# A helical minibinder on ribosomal protein uS9

The binder covers a surface of small ribosomal subunit protein uS9, from the Terrabacteria group, where a β-sheet meets a helix. The sheet offers exposed backbone and a basic turn along one edge, while the helix lines a largely hydrophobic groove beside it. The 75-residue binder lays its first helix along this groove and its second against the target's helix, with its third reaching toward the basic turn.

Target sequence: MPKAKSEKIMFYGTGRRKKSIARVRLVEGTGVITINGRSIDEYFGAETLKVIVRQPLTVTNTLDKYDVICKVIGGGFTGQAGAIRHGIDDD

Starting binder sequence: PEEELEEFIVDLVIGLMRAVVRMVKRKSKKIRRIYKRKLKRAVKRIIRKLRGILSEENLRELREELEEAIEELDQ

Structure prediction before any mutation:
Amino acid sequence: MPKAKSEKIMFYGTGRRKKSIARVRLVEGTGVITINGRSIDEYFGAETLKVIVRQPLTVTNTLDKYDVICKVIGGGFTGQAGAIRHGIDDD
Amino acid sequence: PEEELEEFIVDLVIGLMRAVVRMVKRKSKKIRRIYKRKLKRAVKRIIRKLRGILSEENLRELREELEEAIEELDQ
Repeated sequence: MPKAKSEKIMFYGTGRRKKSIARVRLVEGTGVITINGRSIDEYFGAETLKVIVRQPLTVTNTLDKYDVICKVIGGGFTGQAGAIRHGIDDD
Repeated sequence: PEEELEEFIVDLVIGLMRAVVRMVKRKSKKIRRIYKRKLKRAVKRIIRKLRGILSEENLRELREELEEAIEELDQ
């Protein structure tokens, strides 16, 4: 596949425990946080998650300079980002 | 169940910290030392916020992994 027009600066981190893996990218952006294609605001306990995710970015003065893009795989979570949050949304 | 949520949170936070550490490694040695201290304080805040949400076993493992990631700044 041909490369996109320009490449953004990215930083990668992987969290792996028992049965699951989270791949996190920091990409130049405006502070948007996305998990498995969904905004962090769509997740159960979103305010707590935002506080936690923002801590490392806040102390490094990068909160509004990078978008956080996360993909979680395994541990029964793959494809379940919305399913776990459906409990909040079912309402 | 709740165990899947805990694994999600732990893996997300570990991955995020590792990405942030790699970003900070691009900074000067003086700046890396400053942010290392600030990131260690951030770990304490993260653990405090997650107490009561994660099991004590997961909190301990999370703290260990986060502190280990931050030590990469010395490398």

All structures and binding effects here are computed, and none is measured. Each variant makes three substitutions in the incumbent, the best binder so far, so an outcome belongs to the whole trio.

## The target helix and the groove beside it

Should V24->H, Y35->S and N58->W be adopted, the target is predicted to be held more weakly. H24 gains contact with target T60, but serine is too short to reach that residue as Y35 does. W58 rests against target R17 without the asparagine's hydrogen bond. The new packing apparently fails to cover the losses.

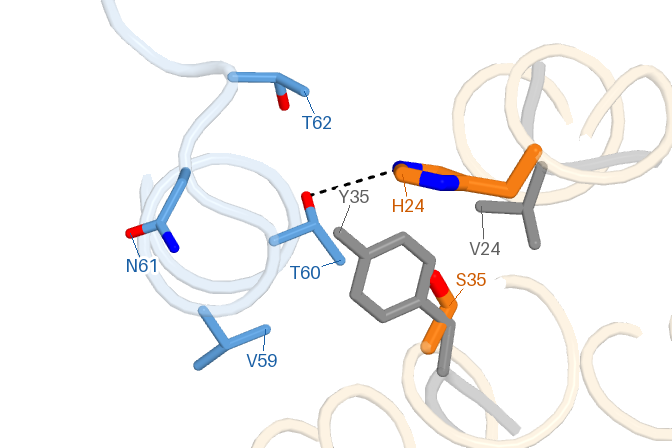
V24->H and Y35->S near target T60, with old side chains gray, new ones orange and target residues blue. The close-ups each come from a single predicted structure, whose polar contacts are dashed; a bond that most other predictions lack is treated as absent in the text.

With I14->V, L16->T and K49->L, predicted binding is about equal to the incumbent's. V14 still covers target G15, and L49 keeps target I52 while trading V51 for T48. T16 only grazes the groove that leucine fills against target V24, V53, P56 and V68, suggesting that a large side chain is dispensable there. The starting design stays.

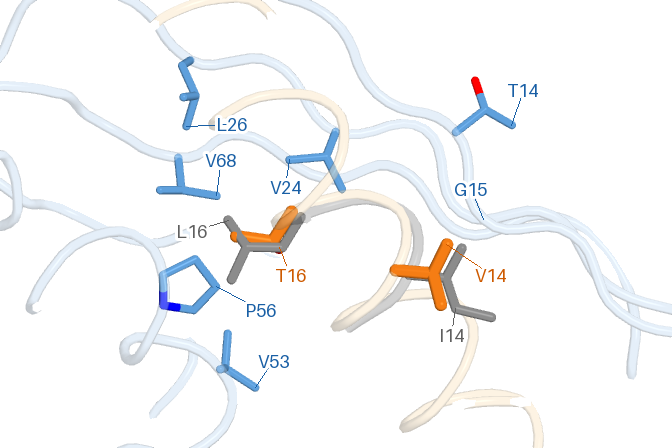
L16->T and I14->V with target G15, V24, V53 and P56.

The variant carrying E7->I, F8->L and I46->L is predicted to underperform the incumbent badly, and no reliable complex emerges. In the incumbent, F8 sits among target I35, Y43, V72 and F77, a pocket that leucine may underfill. The variant also removes an acid near the basic turn and reshapes the side chain lying on target I52, Q55 and P56.

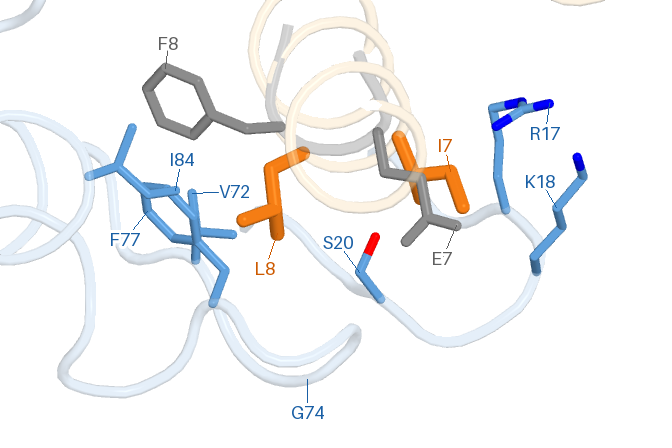
F8->L and E7->I laid onto the incumbent's pose, near target R17, K18, V72 and F77.

## The sheet edge and basic turn

D11->T, L16->R and Y35->L together perform far worse in the prediction, with no dependable docking. D11 hydrogen-bonds to target S20 and the backbone of R17, which the shorter threonine may not manage. Arginine would bring a charge into the hydrophobic groove, and leucine replaces the ring on target T60.

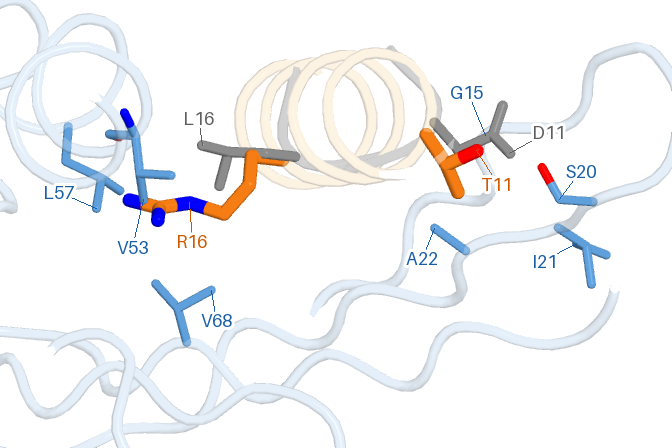
D11->T and L16->R laid onto the incumbent's pose, near target G15, S20, V53 and V68.

Should I9->L, R22->L and K38->F be adopted, a much weaker hold is expected, and the binder's placement becomes uncertain. Leucine cannot reproduce R22's hydrogen bond to the backbone of target Y12, which is one plausible cost. I9 only skims target L49, and K38 lies on target V59.

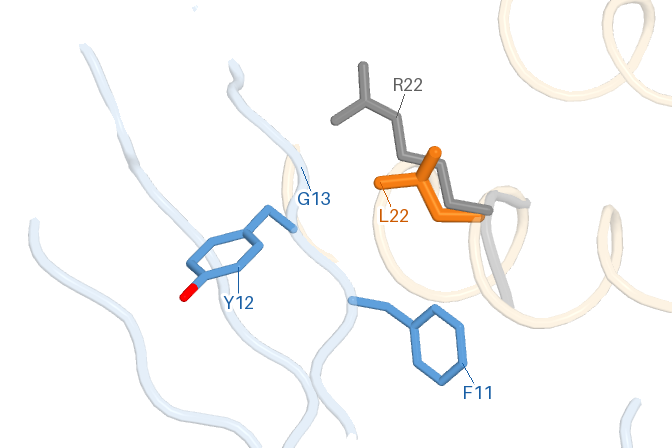
R22->L laid onto the incumbent's pose, beside target F11, Y12 and G13.

For A19->S, A42->K and E61->N, modelled binding falls far below the incumbent's. S19 keeps alanine's contacts with target Y12 and L26 and adds F11, but puts a hydroxyl in nonpolar surroundings. N61 gives up the salt bridge to target R17. K42 gains hydrogen bonds to target Q55 and T58, yet binder L39 loses target P56 and T60, perhaps because the lysine props the helices apart.

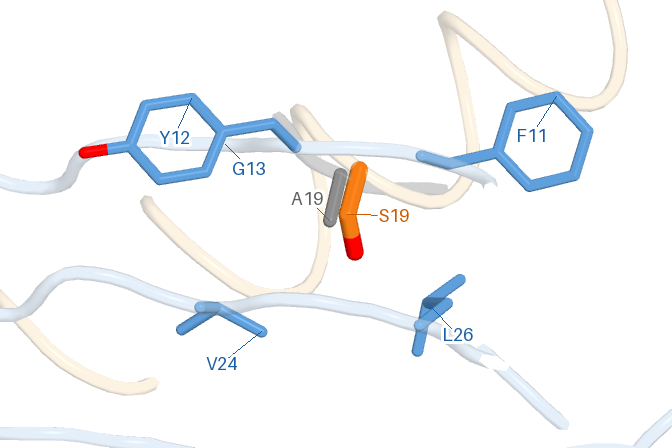
A19->S among target F11, Y12 and L26.

The combination of D11->E, L12->A and R45->F is predicted to underperform the incumbent. E11 keeps the hydrogen bond to target S20 but loses the one to the R17 backbone, as though one methylene too long. A12 falls short of leucine's packing on target V53 and C70, and F45 touches target V51 and Q55 but forfeits the hydrogen bond to Q55.

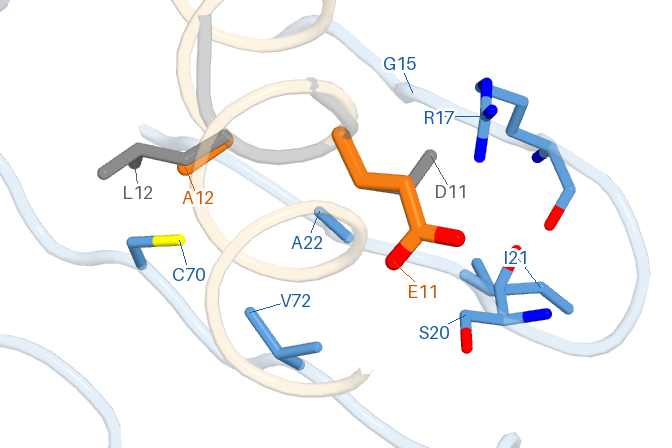
D11->E and L12->A near target R17, S20 and C70.

G15->N, I46->E and L50->Y also perform worse in the model. Where the binder's glycine hardly meets the sheet, N15 hydrogen-bonds to the backbone of target T14, G15 and A22. However, binder D11 trades its backbone bond to target R17 for a salt bridge, and E46 loses isoleucine's hydrophobic contacts with target I52 and P56. Y50 stays on target I52.

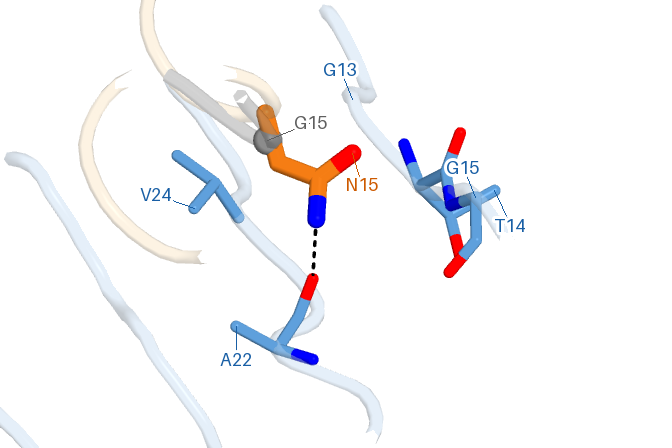
G15->N against target T14, G15 and A22.

Should D11->M, A19->W and R22->W be adopted, predicted binding is far weaker, without a trustworthy pose. Methionine cannot make D11's hydrogen bonds, and one tryptophan displaces the arginine bonded to the backbone of target Y12. The other probably crowds target Y12 and L26, which an alanine already reaches.

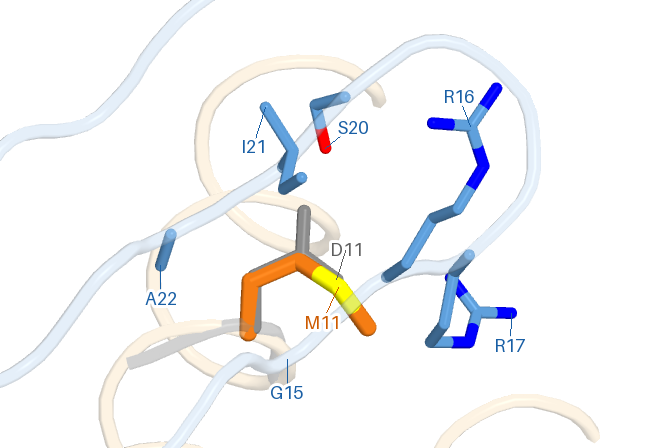
D11->M laid onto the incumbent's pose, beside target G15, R17 and S20.

For G15->V, L16->V and L50->F, binding is likely worse than the incumbent's. V15 presses on the sheet, V16 draws back from the groove, and F50 adds target L49 to its contact with I52. Binder D11 again loses its bond to the backbone of target R17. Since both replacements of binder G15 coincide with this loss, a side chain there may lift the helix off the strand.

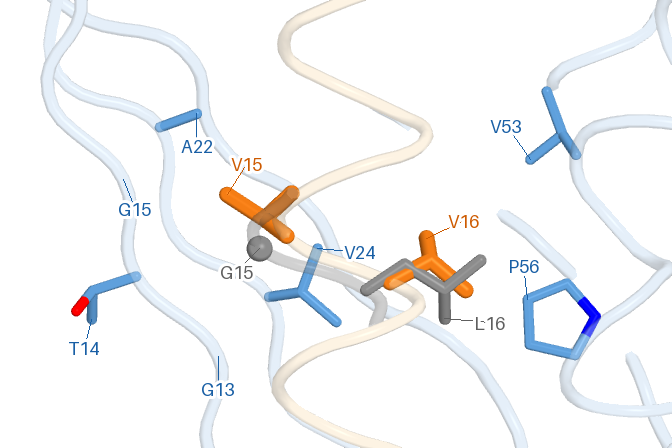
G15->V and L16->V near target G13, T14, V24 and V53.

The variant with E7->Y, R45->Q and L50->I is predicted to underperform by a wide margin and finds no convincing pose. E7 only brushes target R17, K18 and S20, though its charge may suit that turn. R45 hydrogen-bonds to target Q55, and L50 lies on target I52. These modest contacts do not readily explain so large a drop.

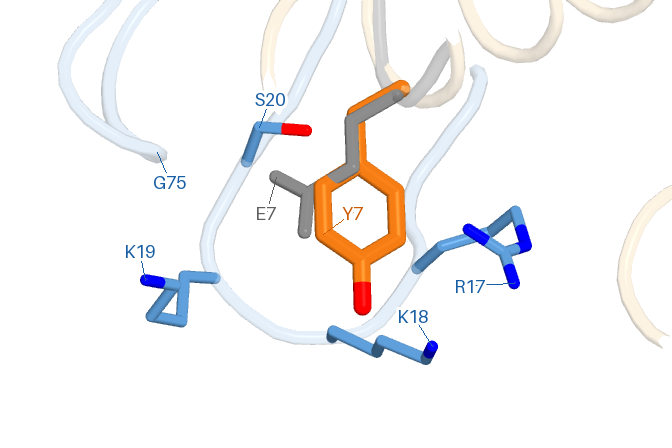
E7->Y laid onto the incumbent's pose, near target R17, K18 and S20.

D11->N, L16->V and I53->L perform better in the prediction, and this variant becomes the incumbent. N11 preserves the hydrogen bond to the backbone of target R17 and lies against G15 and R16, so aspartate's size and polarity may matter more than its charge. V16 keeps target V24 and V53, while L53, like isoleucine, just grazes target T48. Binder V20 gains target L57 and binder Y35 bonds to the backbone of target T60, hinting at a reseated helix pair.

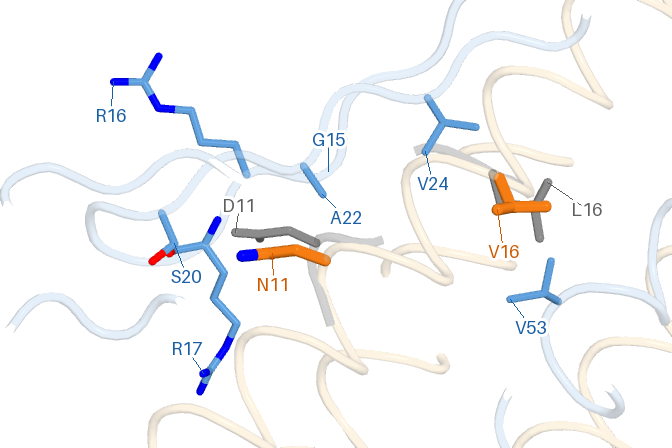
D11->N and L16->V with target R17, S20, V24 and V53.

## The flanks of the first helix

Should A19->R, V20->W and M23->I be adopted, the predicted hold is far weaker. R19 loses target Y12, W20 spreads over target L26, P56, T60, T62 and Y66, and I23 loses target F11 and T62. The binder shifts, and its R18 and R22 lose their bonds to the target's strand backbone. The added bulk probably wedges the helix out of position.

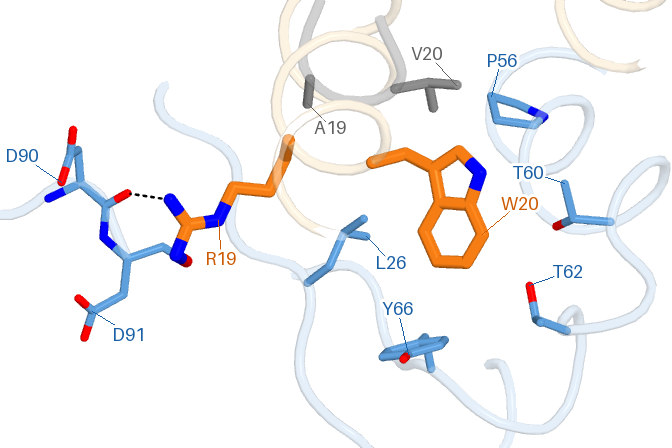
A19->R and V20->W near target L26, P56, T60 and Y66.

With P1->S, I14->V and K38->R, modelled binding improves, and all three are carried forward. Neither residue at position 1 contacts the target steadily, and V14 covers target G15 as isoleucine does. R38 keeps lysine's packing on target V59 and adds a hydrogen bond to its backbone. That is the likeliest source of the gain, although no variant isolates it.

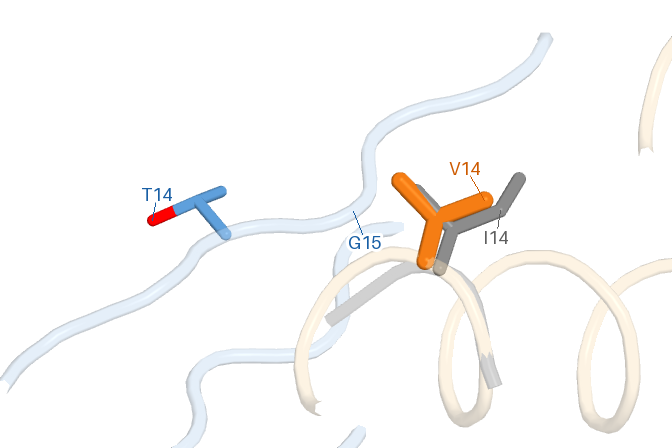
I14->V beside target T14 and G15.

A19->L, R22->Y and R38->K are predicted to underperform the new incumbent severely. L19 leaves target Y12 for K8, V24 and R25 while retaining L26, and the binder shifts. Y22 makes no lasting contact, and K38 surrenders the bond to target V59. Every replacement of A19 has accompanied a large drop, consistent with a site that has room for little beyond a methyl group.

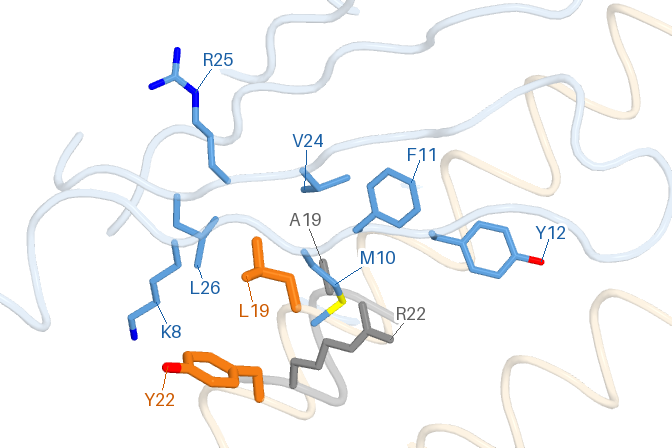
A19->L and R22->Y near target Y12, V24, R25 and L26.

## The hydrophobic pocket and its rim

F8->H, L12->A and A42->M perform far worse in the model. H8 hydrogen-bonds to target Y43 and keeps V72, but abandons I35, L49 and F77. A12 again loses the packing on target V53 and C70. M42 adds target P56, apparently little compensation for two weakened hydrophobic anchors.

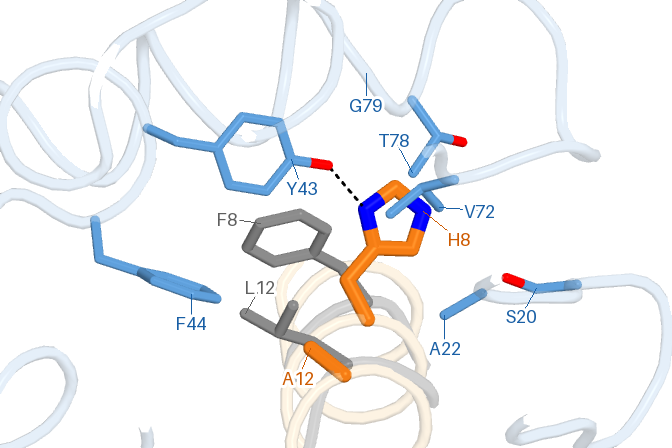
F8->H and L12->A near target A22, Y43 and V72.

Should E4->D, L5->R and K49->E be adopted, the target is predicted to be held more tightly, so this becomes the incumbent. D4 skims target T78 and G79 instead of G75 and G76, R5 grazes target F44, and E49 keeps only V51 of lysine's partners on the target, T48, V51 and I52. These contacts do not explain the gain, which may reflect charge interactions within the binder.

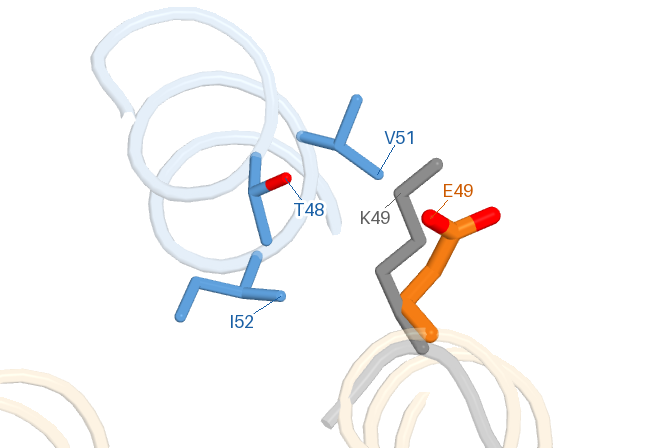
K49->E beside target T48, V51 and I52.

For L12->H, R18->F and Y35->H, computed binding is worse than the incumbent's. H12 adds target I35 and F44 to leucine's contacts, but places a polar ring among hydrophobic residues. F18 and H35 lose the hydrogen bonds to the backbone of target T14 and T60, respectively, which may outweigh the wider packing.

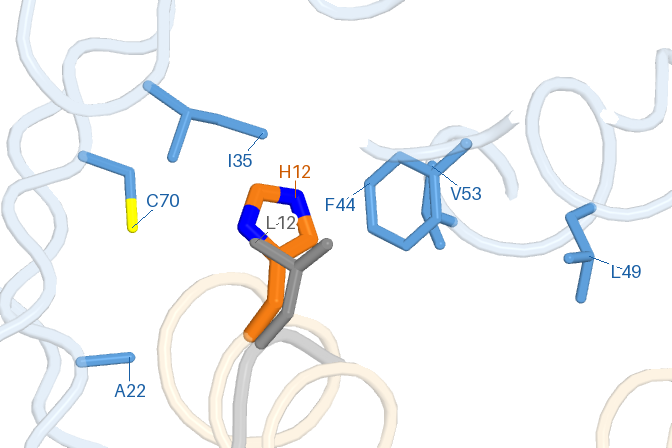
L12->H among target I35, F44, V53 and C70.

E3->R, L12->F and L50->R are predicted to underperform the incumbent. R3 breaks the salt bridge with target K18, and R50 brings a charge alongside target T48 and I52. F12 reaches beyond leucine to target V24, I35, L49 and V68, but binder F8 loses target Y43, so the two rings may compete for space.

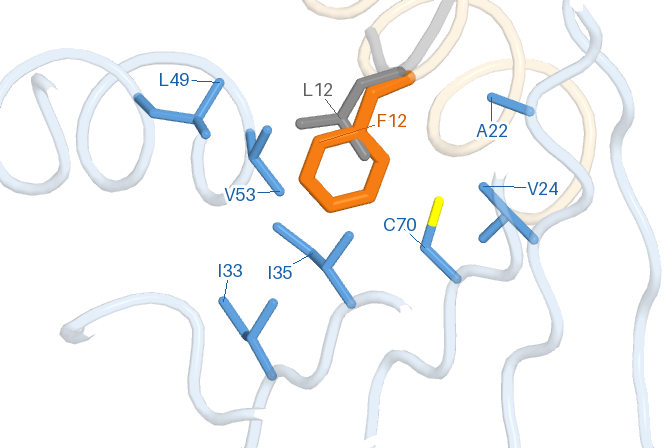
L12->F among target V24, I35, L49, V53 and C70.

## The whole interface

The best design carries P1->S, E4->D, L5->R, D11->N, I14->V, L16->V, K38->R, K49->E and I53->L. It is predicted to bind far better than the starting design, with a confidently modelled interface.

Final binder sequence: SEEDREEFIVNLVVGVMRAVVRMVKRKSKKIRRIYKRRLKRAVKRIIRELRGLLSEENLRELREELEEAIEELDQ

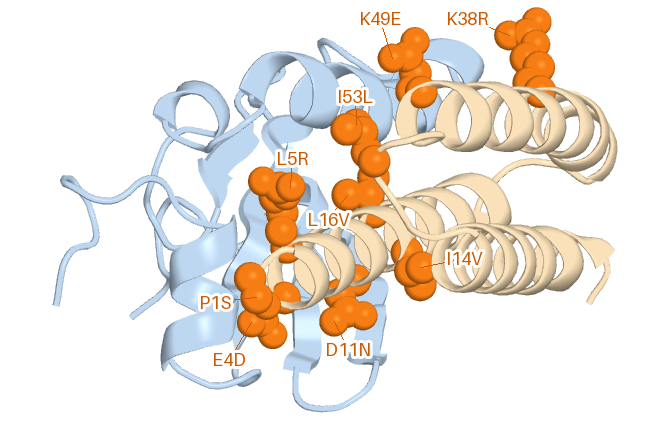
The final complex, with the target pale blue, the binder pale orange and side chains that differ from the start as orange spheres.

Although no substitution is tested alone, the predictions favor a close-fitting first helix. It needs phenylalanine at binder position 8 for the pocket around target I35, Y43 and V72, and leucine at 12 against target V53 and C70. Glycine at 15 and alanine at 19 appear to let it lie close to the sheet, while valine suffices at 16. On the second helix, I46 and L50 supply aliphatic cover for target I52, and A42 stays small.

Around that core, the predictions favor polar groups that reach the target's backbone: binder N11 to R17 and S20, R18 to T14, Y35 to T60 and R38 to V59. Arginine is preferred at binder position 22, beside target F11 and Y12, and binder E3 and E61 pair with target K18 and R17. They argue against bulk at positions 15, 19 and 20, charged or polar rings and chains in the hydrophobic pocket, and extra packing bought at the cost of these hydrogen bonds.